A minibinder against a winged helix-turn-helix transcriptional regulator

A phenylalanine on a helix near the C-terminus marked the binding site of the target, a winged helix-turn-helix transcriptional regulator from candidate-phylum bacteria. A 73-residue minibinder was fitted around this ring. Every structure and effect on binding described here was predicted by computer, not measured.

Target sequence: MMRASKNLANIKREITDSEAVKACARRHGTIGDPTAMKICYLFRHYPELSVGQIAELVSISISAASRQLKKLKKADILSSSKDAQTVYYTMQSNEFTKSLLNELGVSK

Starting binder: SAAVTREATELLVRIFLSYLRSGETARQFLERAQRELRERFGEIPPPVARQLEKIFEALHEGEEEEAEEAANQ

Predicted structure:
């Protein structure tokens, strides 16, 4: 089953160049590596992504991506499902996640 | 009320995003979020308190896992 995989290179360029993510980072804290923010930002554009797709888009290892995704799932920000041998993540739809996505969309 | 819950959720989001770029521990994040939410709203609306607790538990468990991994190196 193919889920959002065929435009991966374009997505990676968009995330790397995202002024919305950079502006949100500047507004909410010191300059750093906003890996969790980049991951959350992906879900503004893509309803579902595998661990491997997220790792490639954010330019981190699969193990680093998996650790971040598990934390976000425990926090009730993301949920996961298995399809065959692949784990996929989606952003939950609740008041917190709606507000989070709005905050990350500063440049819209 | 629903409006108060929405406003408290917005504040929690801003505190969470600030935490992601800070050097704070999960405990420090929890204490700051509780303080700011109580200062603004009196009592933390129950849905917001539940979300805050889930975030804290996830962050705190991650800190314990990272500490355990470092001790094993």

The ring was the target's Phe96. The binder's first helix met it with Thr9, Leu12, Val13 and Phe16, and the third with Gln51 and Ile55. Farther along, the first helix reached the target's Ala36 and Met37, while the third ran past Lys71, Lys74 and Ala75. Each step made substitutions in the incumbent, the best design so far, and was ranked against it.

The first step combined T9W with R14N and ranked higher, becoming the incumbent. The binder's Trp9 lay against the target's Glu95 and Phe96, as threonine had, but offered a much broader nonpolar face. Arg14 had rested on the target's His28 and Glu103, whereas Asn14 only grazed Glu103. The indole was a plausible source of the gain, although the pairing left the credit undivided.

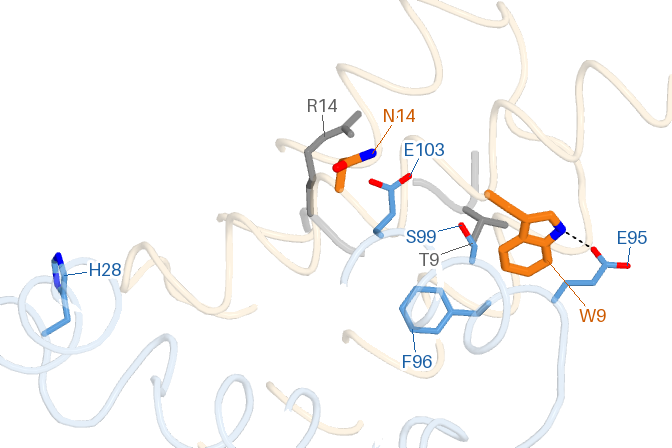
T9W and R14N near the target's His28, Glu95, Phe96 and Glu103, with old side chains gray, new ones orange and target residues blue. Only one of the repeated predictions is pictured each time, with dashes for its possible hydrogen bonds; some don't hold up in repeat predictions, and the text doesn't count them.

E66Y, on the third helix, ranked lower and was dropped. The binder's Glu66 had formed a salt bridge with the target's Lys71 in the starting design, but had no stable contact in the incumbent. Tyrosine made none either, so the contacts left the decline unexplained.

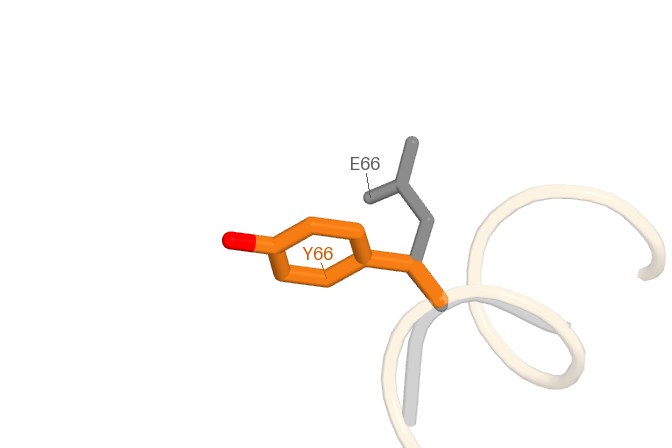
E66Y, with no target residue near enough to be drawn.

With G23L the design ranked higher, and the substitution was kept. Neither glycine nor leucine in this binder loop made lasting contact with the target. Leucine allows less backbone freedom and might have steadied the loop, but the interface offered no explanation.

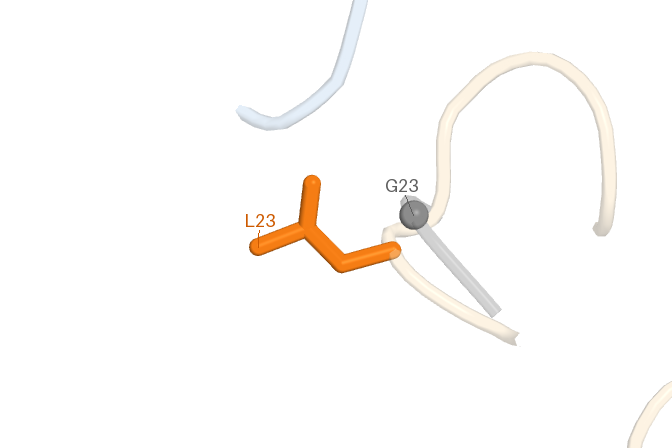
G23L, with no target residue within drawing range.

L12N ranked far lower. The binder's Leu12 had leaned on the target's Phe96, and with asparagine the complex could not be modelled reliably. A polar amide was probably a poor substitute for hydrocarbon beside the ring.

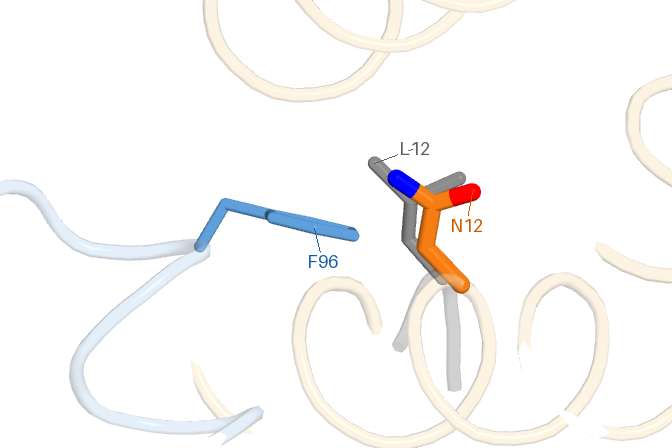
L12N beside the target's Phe96.

L20F also fell far below the incumbent. Leucine, late in the binder's first helix, had spanned the target's Ala36 and Met37, but phenylalanine retained only Ala36. The flat, rigid ring apparently fitted this patch less well.

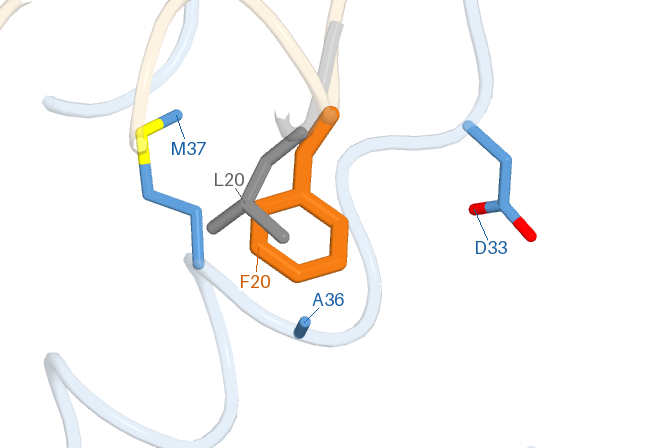
L20F with the target's Asp33, Ala36 and Met37.

Q51L gave a much lower rank. The binder's Gln51 had hydrogen-bonded to the backbone of the target's Ala75 while touching Phe96, and the variant had no dependable binding geometry. Leucine's side chain cannot form that bond, which may have fixed the third helix in place.

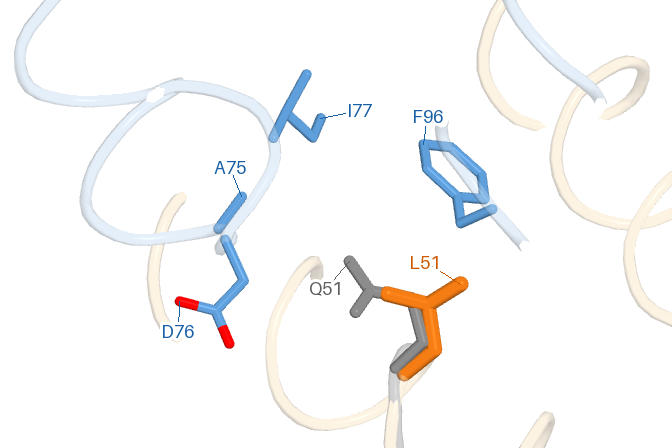
Q51L overlaid on the earlier complex, near the target's Ala75 and Phe96.

E10N and A58Y together ranked far lower. The binder's Glu10 had brushed the target's Ser99, while Asn10 settled against Glu103. Ala58 had sat against the target's Lys74 and Ala75, while Tyr58 met Ala75 and Asp76. The binder moved, bringing its Phe16 and Leu20 to the target's Leu72 but losing the Gln51 hydrogen bond and the contacts with the target's Met37 and Lys74. Tyrosine's bulk could have forced this movement, though neither substitution was tested alone.

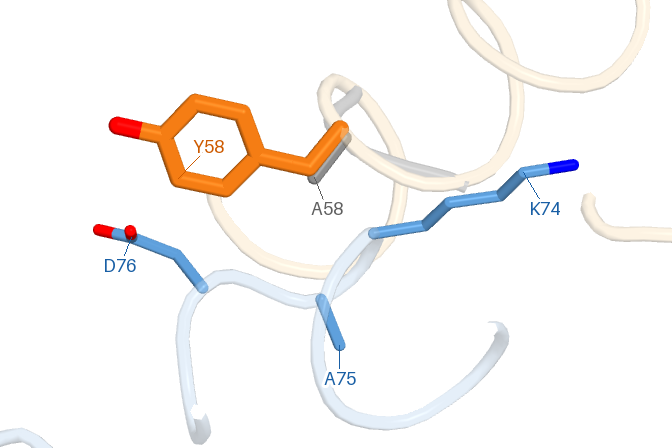
A58Y with the target's Lys74, Ala75 and Asp76.

The pairing of L17I with Q51F ranked much lower. The binder's Leu17 had contacted the target's Leu100 and Glu103, and the variant yielded no trustworthy complex in which to trace new contacts. Phenylalanine, like leucine before it, removed the side-chain amide at binder position 51. That might have sufficed, leaving the effect of the β-branched Ile17 unknown.

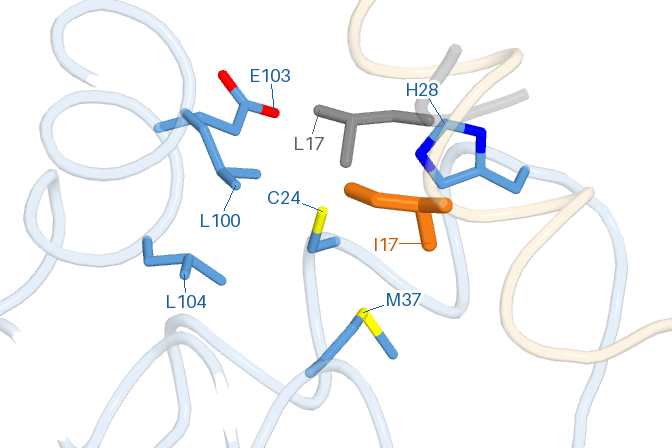
L17I near the target's Met37, Leu100, Glu103 and Leu104.

L20S ranked lower. The binder's short, polar Ser20 gave up the target's Ala36 and Met37 and only skimmed Ile31. Elsewhere, the binder's Asn14 gained a hydrogen bond to the target's His28, which Leu17 now touched too. These additions seemed insufficient to replace leucine's nonpolar fit.

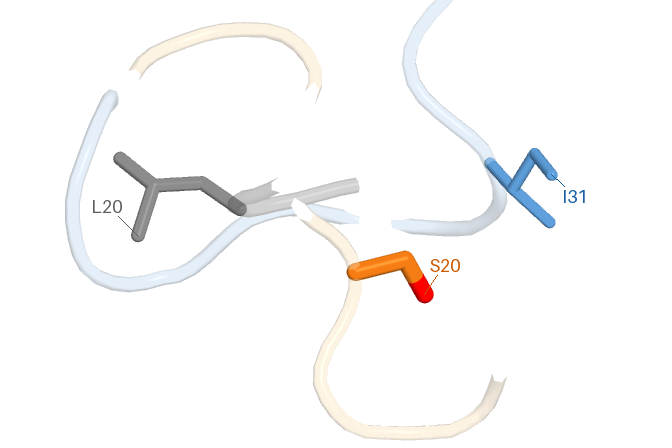
L20S with the target's Ile31.

For L12F the rank was far lower. The binder's new ring touched the target's Phe96, just as leucine had, so the contacts did not account for the loss. Together with the asparagine result, this suggested that the position depended on shape as well as hydrophobicity.

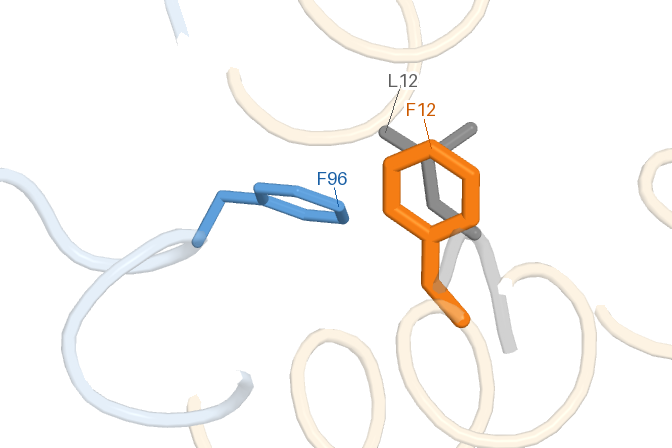
L12F next to the target's Phe96.

L17F ranked well below the incumbent, by a large margin. Phenylalanine on the binder kept leucine's contact with the target's Leu100 but exchanged Glu103 for Met37. The larger side chain may have sat awkwardly between these two target helices.

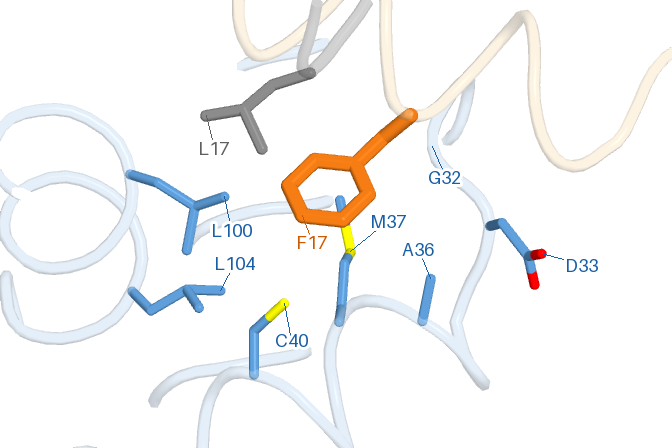
L17F among target residues including Ala36, Met37, Leu100 and Leu104.

L20W, too, ranked far lower. The binder's Trp20 reached both of leucine's partners, the target's Ala36 and Met37, so no lost contact explained the result. Possibly the patch could not comfortably accommodate an indole.

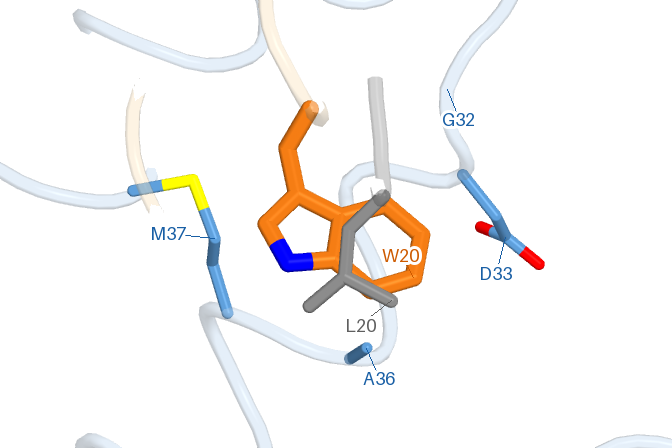
L20W with the target's Gly32, Asp33, Ala36 and Met37.

I55F produced a far lower rank. Isoleucine on the binder had touched the target's Phe96, and phenylalanine added Ala75, but the binder was displaced. Its Phe16 gained the target's Leu72, while its Leu20, Ala58 and Glu61 parted from the target's Met37, Ala75 and Lys74, respectively. The binder's Glu10 also approached the target's like-charged Glu103. Extra bulk at the center appeared to disturb both helices.

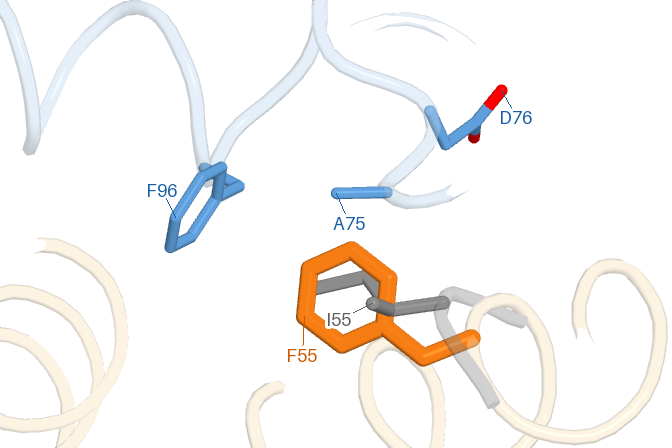
I55F with the target's Ala75, Asp76 and Phe96.

N14E with L20Y ranked lower. Where the binder's Asn14 had grazed the target's Glu103, Glu14 placed a negative charge close to it. Tyr20 kept the target's Ala36, lost Met37 and gained Asp33, including a hydrogen bond between the two backbones. Repulsion and the loss of leucine could each have contributed.

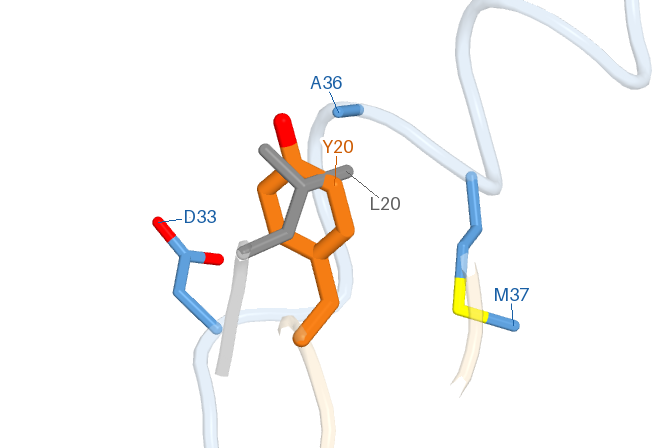
L20Y with the target's Asp33, Ala36 and Met37.

L20I ranked far lower. The binder's Ile20 held the target's Met37 but lost Ala36. Since isoleucine differs from leucine only in branching, the result pointed to a need for a particular shape, consistent with the smaller and larger replacements at this position.

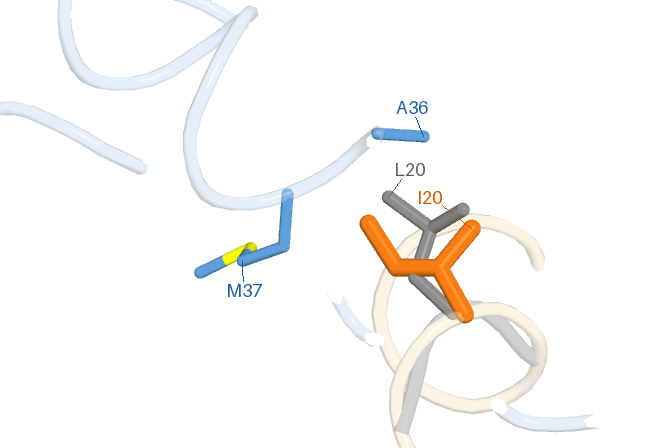
L20I beside the target's Ala36 and Met37.

Combining F16L and I55T sent the design much lower in rank. The binder's Phe16 had bridged the target's Ile77 and Phe96, with Ile55 also against Phe96, and no credible arrangement emerged for the variant. Both substitutions shrank the nonpolar surface around the target's ring, a likely cause that could not be assigned to either alone.

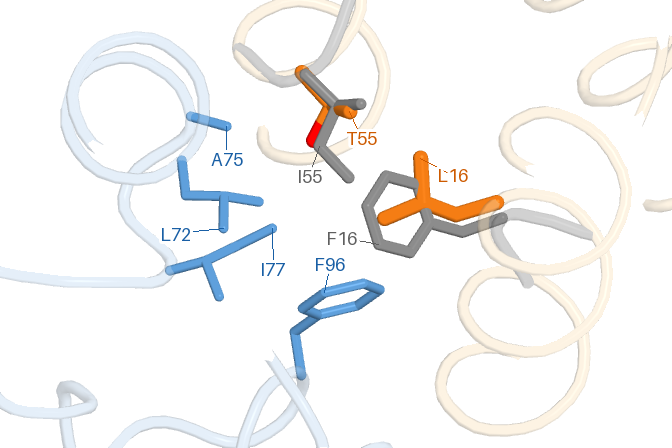
F16L and I55T overlaid on the earlier complex, with the target's Leu72, Ala75, Ile77 and Phe96.

W9S ranked far lower. Serine on the binder still touched the target's Glu95 but no longer reached Phe96. This single substitution supported the value of tryptophan's broad surface, although it did not establish what R14N had contributed earlier.

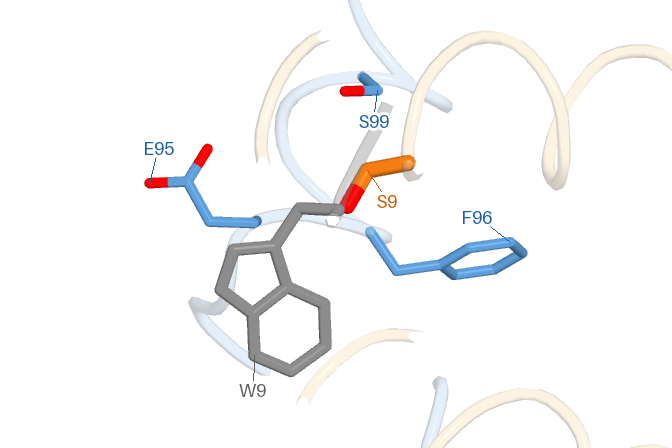
W9S with the target's Glu95, Phe96 and Ser99.

L12M and F16M, made together, ranked much lower. The binder's Leu12 and Phe16 had both pressed against the target's Phe96, the latter also against Ile77, and the variant's placement was too uncertain to interpret. Methionine is nonpolar but flexible, and the pair perhaps failed to reproduce the shape of the branched and aromatic side chains.

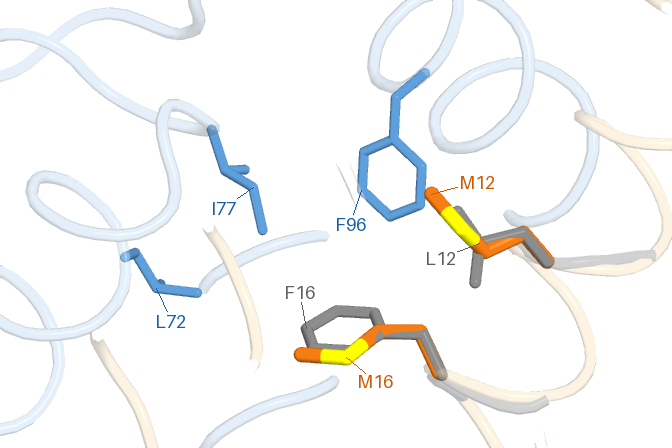
L12M and F16M overlaid on the earlier complex, near the target's Leu72, Ile77 and Phe96.

L59F ranked higher and became the incumbent. Leucine on the binder's third helix had scarcely reached the target's Lys71, whereas phenylalanine lay against it. Lysine's long hydrocarbon stem suits an aromatic face, and here the extra bulk probably filled available space at the edge of the site.

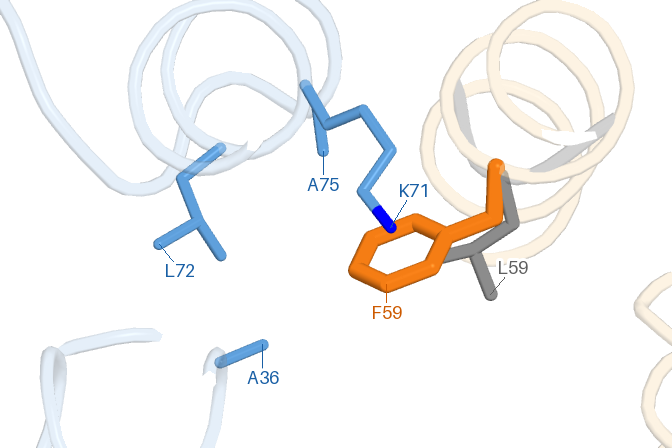
L59F with the target's Ala36, Lys71, Leu72 and Ala75.

The best design overall carried T9W, R14N, G23L and L59F. It ranked far higher than the starting binder, and its interface was predicted with confidence.

Final binder: SAAVTREAWELLVNIFLSYLRSLETARQFLERAQRELRERFGEIPPPVARQLEKIFEAFHEGEEEEAEEAANQ

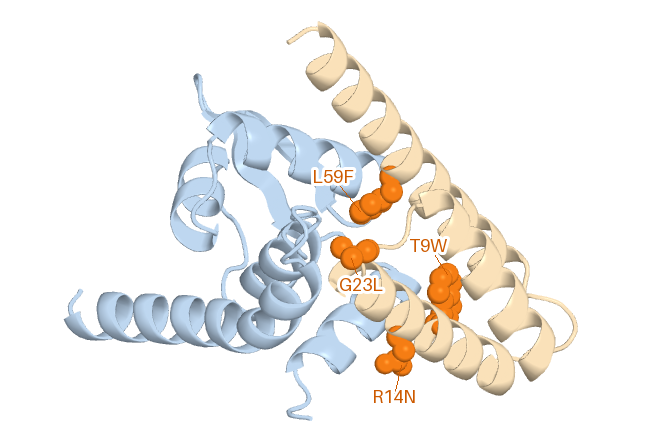
The whole final complex, with the target pale blue, the binder pale orange and side chains that differ from the start as orange spheres.

The predictions favored a closely fitted nonpolar collar around the target's Phe96, supplied by the binder's Trp9, Leu12, Val13, Phe16 and Ile55. Alongside it, they favored glutamine at binder position 51, able to hydrogen-bond to the target's Ala75 backbone. Leucine was preferred at position 17, facing the target's Met37, Leu100, Glu103 and Leu104, and at position 20, across Ala36 and Met37.

At the rim, the favored binder placed an aromatic ring at position 59 against the target's Lys71 and kept Ala58 small. Its Lys54 and Glu61 formed salt bridges with the target's Asp76 and Lys74, although neither was varied. Leu23 and Glu66 were preferred without steady target contact.

The predictions argued against aromatic bulk at binder positions 12, 17, 20 and 55, small polar residues at 9, 12 and 20, and hydrophobic replacements for Gln51. More tentatively, they disfavored a large residue at 58, the loss of the ring at 16 and an acid near the target's Glu103. Larger side chains were favored at the margins of the site, while its center favored the shapes already there.